# Mutating a nanobody against a DUF2513 protein

The starting design is a 123-residue nanobody that cannot be placed with confidence on its target, a DUF2513 domain-containing protein from Coriobacteriales. All structures and binding changes here are computed, not measured.

Target: MKRDLDLVRCILISVEKSDGPIGDAMLAKCCEDISRLAFHVELMQAHGLLTASVKRDACGDPLSLEVGGLTWEGYDYLDAIRSPQVWNRAKDAISRAVGDTSLSIVKQTCTTVATGLIMSNLGL

Starting design: QVQLVESGGGLVQPGGSLRLSCAASGRGFSFSFINWVRQPPGKGLEWVSGIDGPTDEIVYADSVEGRFTIIRDNDKKMVYLQMTSLKTEDTAVYYCAKDDPFGSSDVSGFPSEGQGTQVTVSS

A model of the two together, with the target as the first chain:
């Protein structure tokens, strides 16, 4: 299963909007497939972006999940990628250069795009 | 991957109204940035409006702001373009597209699955 960075962004935004823990029922807006959702949530927790738990059956299939909240690093990453203008320009630049890439390169690219937009708006 | 099909075009008089539909299928509708773009007769593509799924942010081109409204319906997996106060210069084939319609390796022009929907504004 390939990482979907658009889905990662949707999960981070949805968790930030919540006043507390958020389950698979609320995250279904981003992804109705519990297996795909669990894959991304577990990777994001392993990367240190959020805290979560996934309940699985005896066959290892996910039954439900809950995201407790974003970590400090999760907020830092989200702050870099929140703007759709920044996000789409960064994705386009990365796709032209390398294709798929890591979260750290995406964050750095988004920061560079955002800086350029700020400078343009200030006339610099 | 989300797949998008346009409909709802037609012939209207100047000052008229029309609603275009963009039907989504596949995965990723709710987190995609969906655009409307248009191609006037004998001209290149012109971006019209866009809506972001996760943030609900909406943007318009200056030429249509105040006249056009983009609407997203997650339950029906639809994006609409409500057009009012139509002008002859709004005559074009209208397409919906995911993300930046002018960027990236998936865009050999325009990643729409449909052939667009014709809007003709004439007396």
């Amino acid at each position: 299963m390939k990482r979907d960075l658009d889905l990662v962004r949707c999960i981070l935004i949805s968790v930030e909007k919540s006043d507390g823990p958020i389950g698979d029922a609320m995250l279904a807006k981003c992804c109705e497939d519990i297996s795909r959702l669990a894959f991304h949530v577990e990777l994001m927790q392993a990367h240190g972006l959020l805290t979560a738990s996934v309940k699985r059956d005896a066959c290892g299939d996910p039954l439900s999940l809950e995201v407790g909240g974003l970590t400090w690093e999760g907020y830092d990453y989200l702050d870099a990628i929140r703007s759709p203008q920044v996000w789409n320009r960064a994705k386009d630049a990365i796709s032209r250069a390398v294709g798929d890439t890591s979260l750290s390169i995406v964050k750095q690219t988004c920061t560079t795009v955002a800086t350029g937009l700020i400078m343009s708006n200030l006339g610099l | 991957q989300v797949q998008l099909v346009e409909s709802g075009g037609g012939l209207v008089q100047p000052g008229g109204s029309l609603r275009l539909s963009c039907a989504a299928s596949g995965r990723g509708f709710s987190f995609s940035f969906i655009n409307w773009v248009r191609q006037p007769p004998g001209k290149g593509l012109e971006w019209v409006s866009g809506i972001d799924g996760p943030t609900d942010e909406i943007v318009y081109a200056d030429s249509v702001e105040g006249r056009f409204t983009i609407i997203r319906d997650n339950d029906k997996k639809m994006v609409y373009l409500q057009m009012t106060s139509l002008k002859t210069e709004d005559t074009a084939v209208y397409y919906c597209a995911k993300d930046d319609p002018f960027g990236s390796s998936d865009v050999s022009g325009f990643p729409s699955e449909g052939q667009g929907t014709q809007v003709t504004v004439s007396s």

Residues are numbered sequentially along each chain, not by an antibody scheme. Each mutant is built on the best design so far and compared with it.

## 1. Phe31Tyr

Is predicted binding preserved, improved or reduced following Phe31Tyr?

Result: Improved. The nanobody now has a defined placement, with Tyr31 hydrogen-bonding to target Asp4 and lying against Asp4, Asp6, Leu7 and Cys10. The added hydroxyl probably suits this partly polar patch. Tyr31 is carried forward.

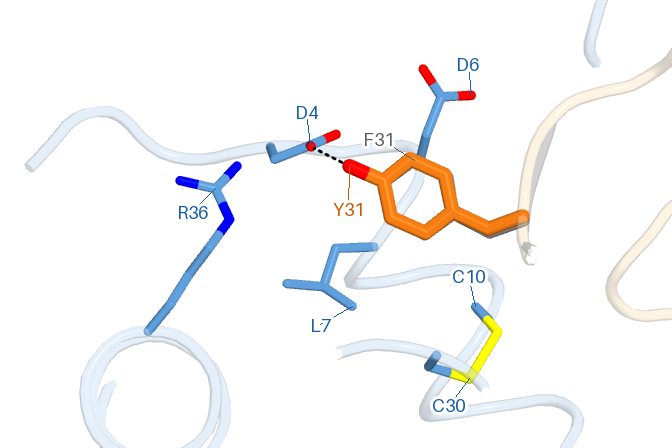
Phe31Tyr near target Asp4, Asp6, Leu7 and Cys10, with the old side chain gray, the new one orange and target residues blue. Only one of the repeated predictions is pictured each time, with dashes for its possible hydrogen bonds; the text follows the consensus of the predictions, so the two can differ.

## 2. Pro54Ala + Ser104Asp

Is this mutant predicted to be a poorer binder than the best design so far?

Result: Yes, far poorer, with no reliable placement. Binder Pro54 had nestled against target Cys10 and Ile13, while binder Ser104 hydrogen-bonded to target Asp92 and Arg96. Lost ring packing or repulsion from Asp92 could be responsible. Neither mutation is kept.

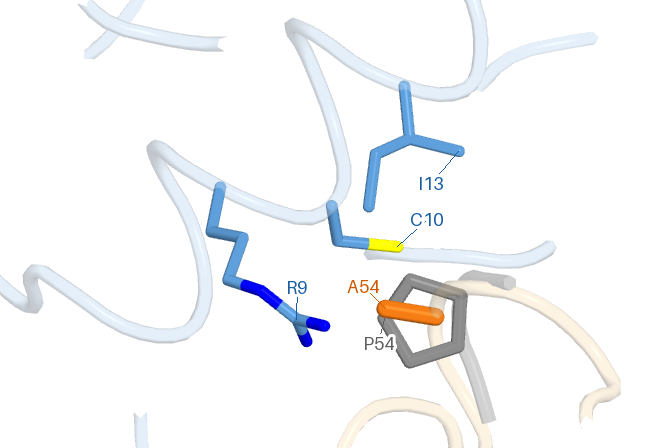
Pro54Ala beside target Arg9, Cys10 and Ile13.

## 3. Tyr31Asn

Would Tyr31Asn be expected to disrupt binding?

Result: No, predicted binding looks undisturbed. Binder Asn31 gives up target Asp4 and Leu7 but still meets Asp6 and Cys10, and it hydrogen-bonds to the backbone of target Cys30. That bond may offset the losses. Tyr31 stays.

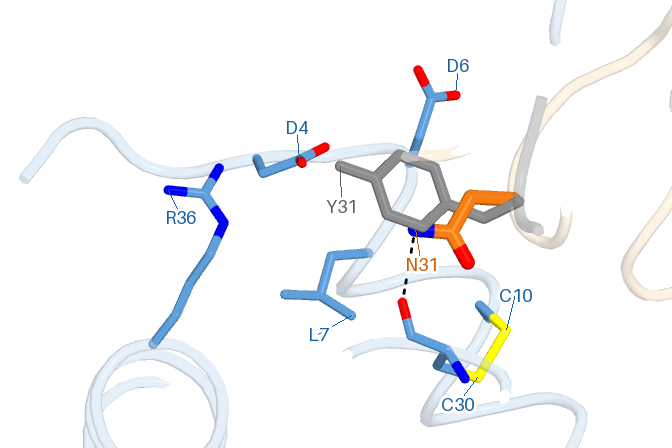
Tyr31Asn among target Asp4, Asp6, Cys10 and Cys30.

## 4. Asp52Asn

Is modelled binding preserved, improved or reduced following Asp52Asn?

Result: Greatly reduced. Binder Asp52 had formed a salt bridge with target Arg9 and rested against Pro84; the mutant cannot be placed reliably. Asparagine is similar in size but neutral, which suggests that the charge matters. Asp52 stays.

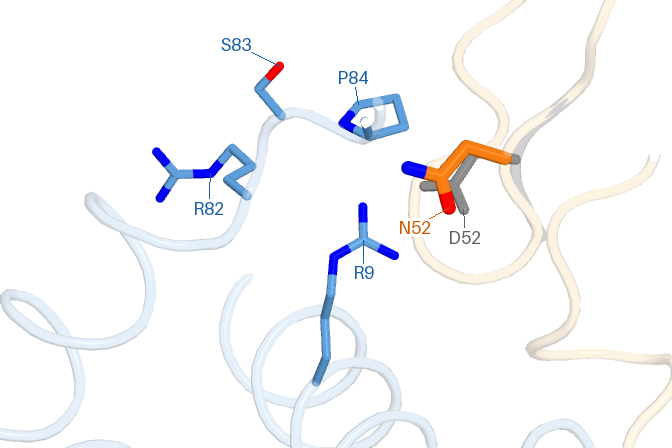
Asp52Asn, overlaid on the earlier design's pose, near target Arg9 and Pro84.

## 5. Asp52Pro + Thr55Ser

Does this pair make a poorer predicted binder?

Result: Yes, a much poorer one, with an uncertain position. Proline cannot replace binder Asp52's salt bridge to target Arg9 and may distort the loop. Binder Thr55 had only grazed the target, so position 52 is the likelier cause, though it is not isolated here. Both mutations are dropped.

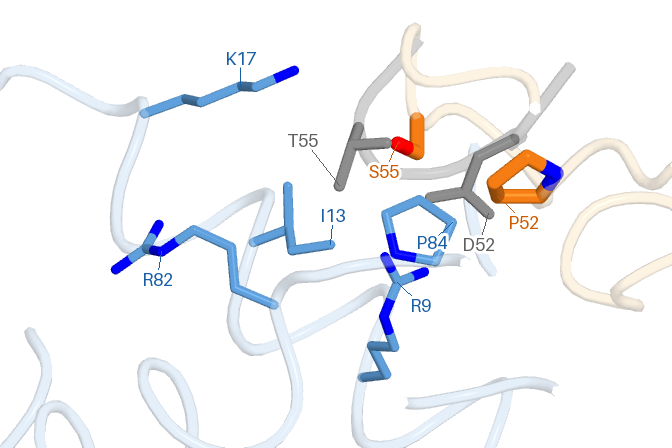
Asp52Pro + Thr55Ser near target Arg9, Ile13, Lys17 and Pro84.

## 6. Ser104Lys

Would Ser104Lys disrupt predicted binding?

Result: No, it looks about the same. The serine's hydrogen bonds to target Asp92 and Arg96 give way to a glancing contact between lysine and Asp92, so those bonds appear dispensable. Ser104 stays.

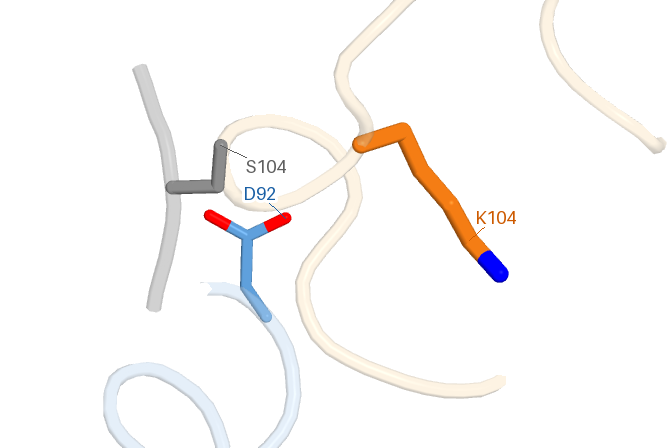
Ser104Lys near target Asp92, with the old binder overlaid on the new pose.

## 7. Ser108Arg

Is computed binding preserved, improved or reduced following Ser108Arg?

Result: Preserved. Binder Ser108 only brushes target Arg96, and the arginine replacing it finds no lasting partner. The position probably lies too far out to matter much. Ser108 stays.

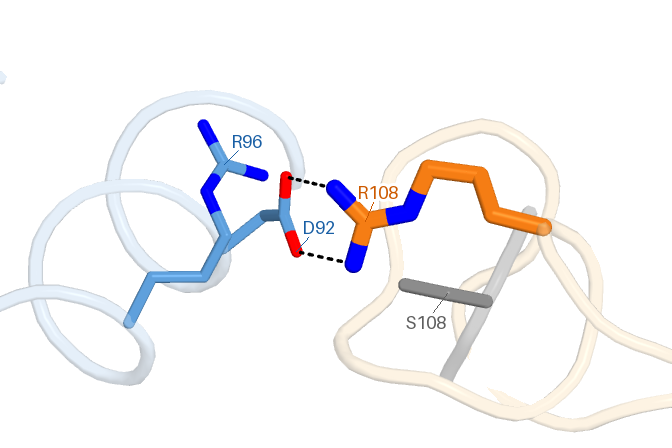
Ser108Arg with target Asp92 and Arg96.

## 8. Tyr31Thr + Phe33Thr

Is this mutant expected to bind more poorly than the best design so far?

Result: No, it is a better predicted binder. Binder Thr31 loses the hydrogen bond to target Asp4 but fits against Asp6, Leu7, Cys10 and Cys30. Binder Thr33 trades packing against target Pro84 and Asn88 for a hydrogen bond to Asn88, while binder Phe102 now reaches Pro84. Smaller polar side chains may allow a closer fit, though neither earns the credit alone. Both are carried forward.

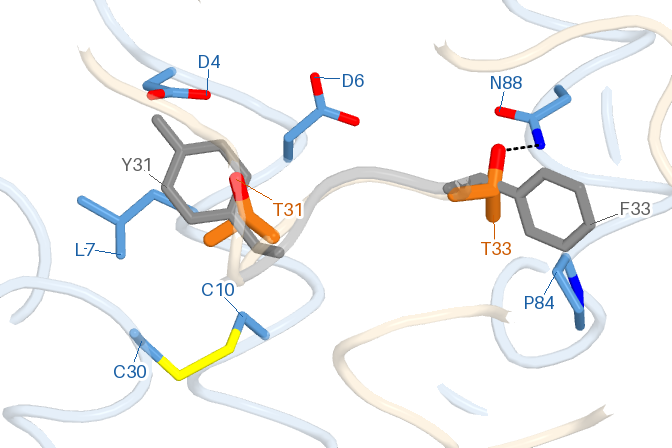
Tyr31Thr + Phe33Thr with target Asp6, Leu7, Cys10, Cys30, Pro84 and Asn88.

## 9. Gly53Ala + Ser104Tyr

Would this pair disrupt modelled binding?

Result: Yes, predicted binding weakens. Binder position 53 loses its faint contact with target Lys29. Binder Ser104 by now has no steady partner, whereas tyrosine hydrogen-bonds to the target backbone at Lys91 and Ser95 and lies against both, plus Ile94 and Thr101. The nanobody also sits differently, so these gains may cost it a better overall fit. Neither mutation is kept.

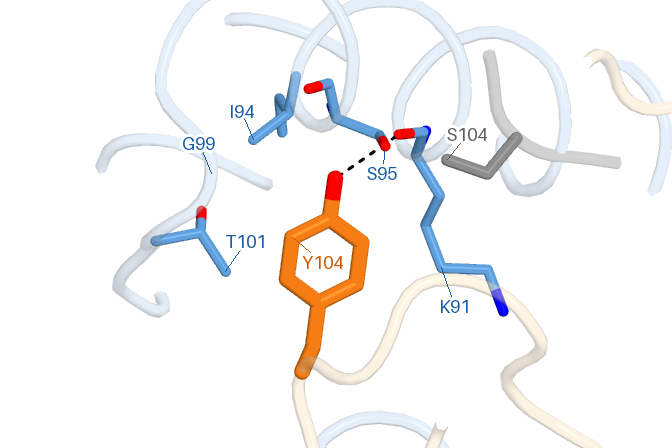
Ser104Tyr near target Lys91, Ile94, Ser95 and Thr101, with the old binder overlaid on the new pose.

## 10. Asp100Pro + Phe110Leu

Is predicted binding preserved, improved or reduced following this pair?

Result: Preserved. Proline removes a negative charge near target Asp92 but loosens contact with Asn88, and neither residue at binder position 110 steadily engages the target. Binder Thr55 and Phe102 lose their packing against target Ile13 and Gln85, respectively. Relief and losses may cancel. Neither mutation is kept.

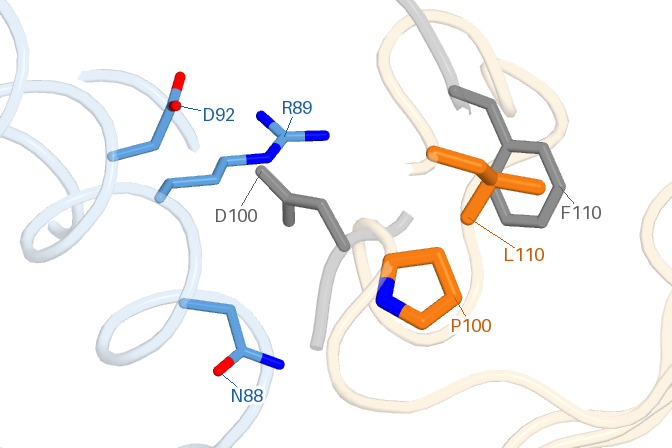
Asp100Pro + Phe110Leu with target Asn88, Arg89 and Asp92.

## 11. Ser30Asp

Is the Ser30Asp mutant a poorer predicted binder?

Result: Yes, far poorer. Binder Ser30 had hydrogen-bonded to the backbone of target Lys29, and the mutant has no dependable placement. A larger, charged group may be hard to accommodate against that backbone. Ser30 stays.

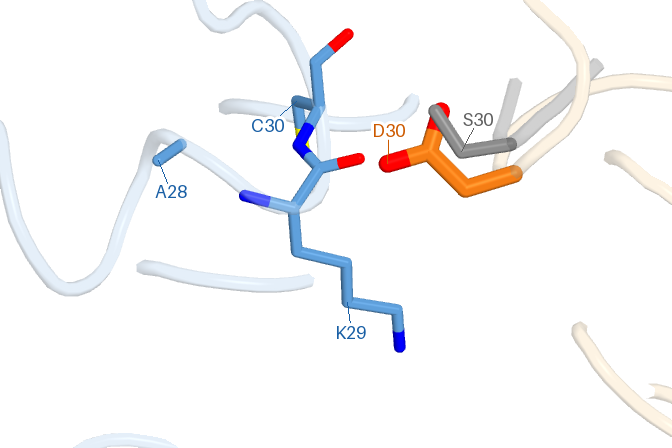
Ser30Asp, overlaid on the earlier design's pose, beside target Ala28, Lys29 and Cys30.

## 12. Pro54Asp + Asp100Tyr

Would this pair be expected to disrupt binding?

Result: Yes, severely, and no convincing complex is predicted. Aspartate puts a charge where binder Pro54 met the nonpolar target residues Cys10 and Ile13, while tyrosine adds bulk where binder Asp100 met target Asn88. Either could be at fault, and both are dropped.

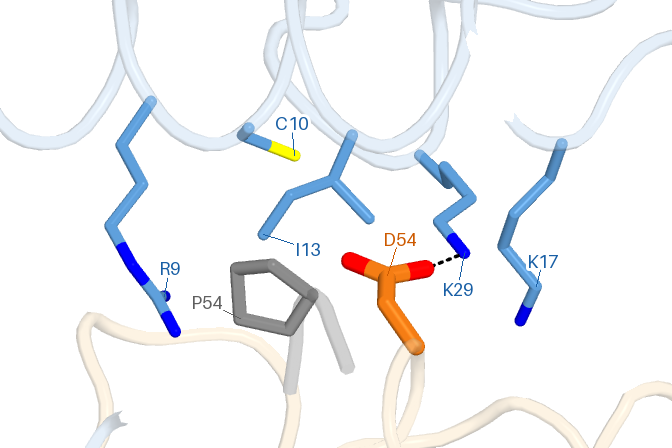
Pro54Asp near target Cys10, Ile13 and Lys17.

## 13. Gly103Phe

Is modelled binding preserved, improved or reduced following Gly103Phe?

Result: Sharply reduced, and the placement becomes uncertain. Binder Gly103 only skims target Gln85, so its contacts do not explain the drop. The loop may need glycine's flexibility or lack room for a ring. Gly103 stays.

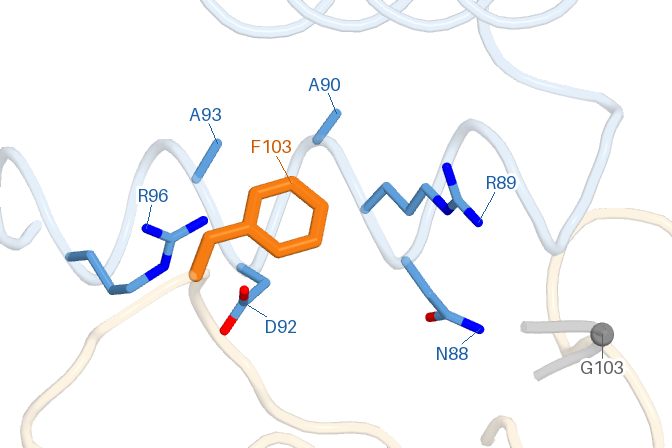
Gly103Phe, overlaid on the earlier design's pose, near target Asn88, Arg89 and Asp92.

## 14. Asp99Gln

Does Asp99Gln make a poorer predicted binder?

Result: Yes, a poorer one. Binder Asp99's salt bridge to target Lys91 disappears, and glutamine only grazes target Asp92. Binder Thr55 also slips off target Ile13. Losing the charge pair is the likely cause, and Asp99 stays.

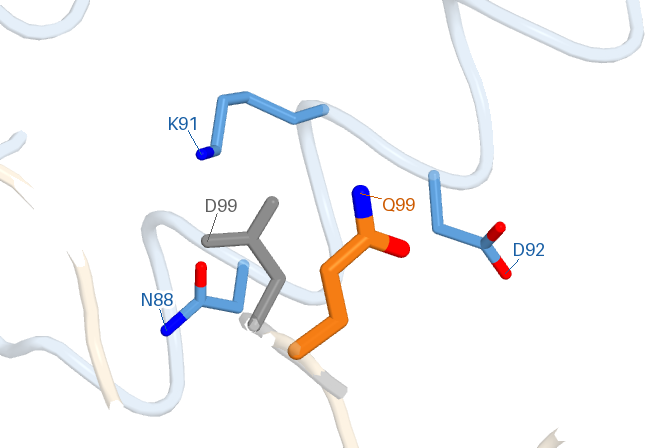
Asp99Gln with target Asn88, Lys91 and Asp92.

## 15. Ser30Gly + Asp100Gly

Would these two glycines disrupt predicted binding?

Result: No, they enhance it. Binder Gly30 gives up the hydrogen bond to target Lys29, only brushing it and Cys10. Binder Gly100 keeps little contact with target Asn88 but removes the charge near Asp92, although binder Asp99 now sits near the like-charged target Asp6. Relief at Asp92 or added flexibility may help, but the two mutations' effects cannot be separated. Both are kept.

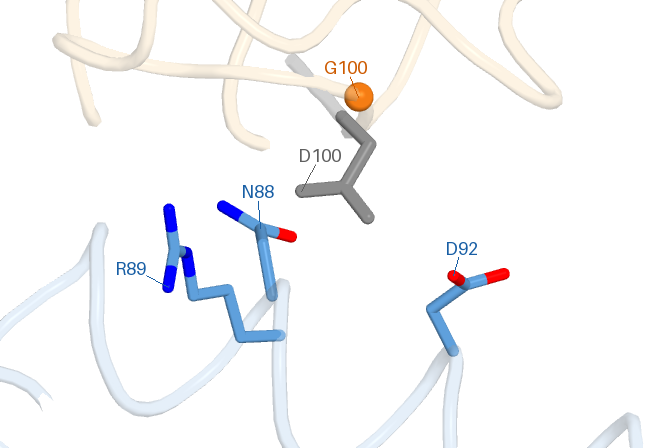
Asp100Gly near target Asn88, Arg89 and Asp92.

## What this target wants from a binder

Mutant 15 is the best overall and is predicted to bind far better than the start, with a confidently modelled interface. It differs from the start by Ser30Gly + Phe31Thr + Phe33Thr + Asp100Gly.

Final design: QVQLVESGGGLVQPGGSLRLSCAASGRGFGTSTINWVRQPPGKGLEWVSGIDGPTDEIVYADSVEGRFTIIRDNDKKMVYLQMTSLKTEDTAVYYCAKDGPFGSSDVSGFPSEGQGTQVTVSS

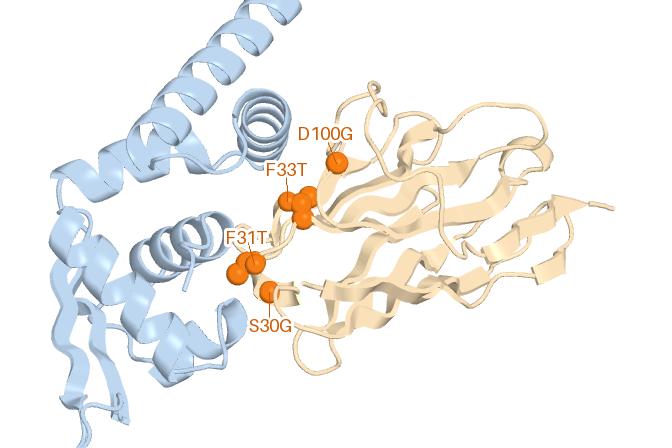
The final complex, with the target pale blue, the binder pale orange and side chains that differ from the start as orange spheres.

On this largely helical site, the predictions favor acidic binder residues facing basic target ones: Asp52 with Arg9, Asp99 with Lys91 and Asp56 with Lys17. Binder Lys98 makes the reverse pairing with target Asp6. Only the first two pairs are tested by mutation, and neutralizing Asp52 costs more.

They also favor compact packing, with binder Pro54 against target Cys10 and Ile13, and binder Phe102 against target Pro84. Binder position 31 fares better with a neutral polar side chain than with phenylalanine, and the best combination tried has threonine at both 31 and 33, the latter hydrogen-bonding to target Asn88. Glycines at binder positions 30 and 100 are favored together, while 104 tolerates lysine and 108 arginine.

The predictions argue against removing the binder's charges at 52 or 99, placing aspartate at 30 or adding a bulky ring at 103. Replacing Pro54 also looks risky, although that evidence comes only from double mutants.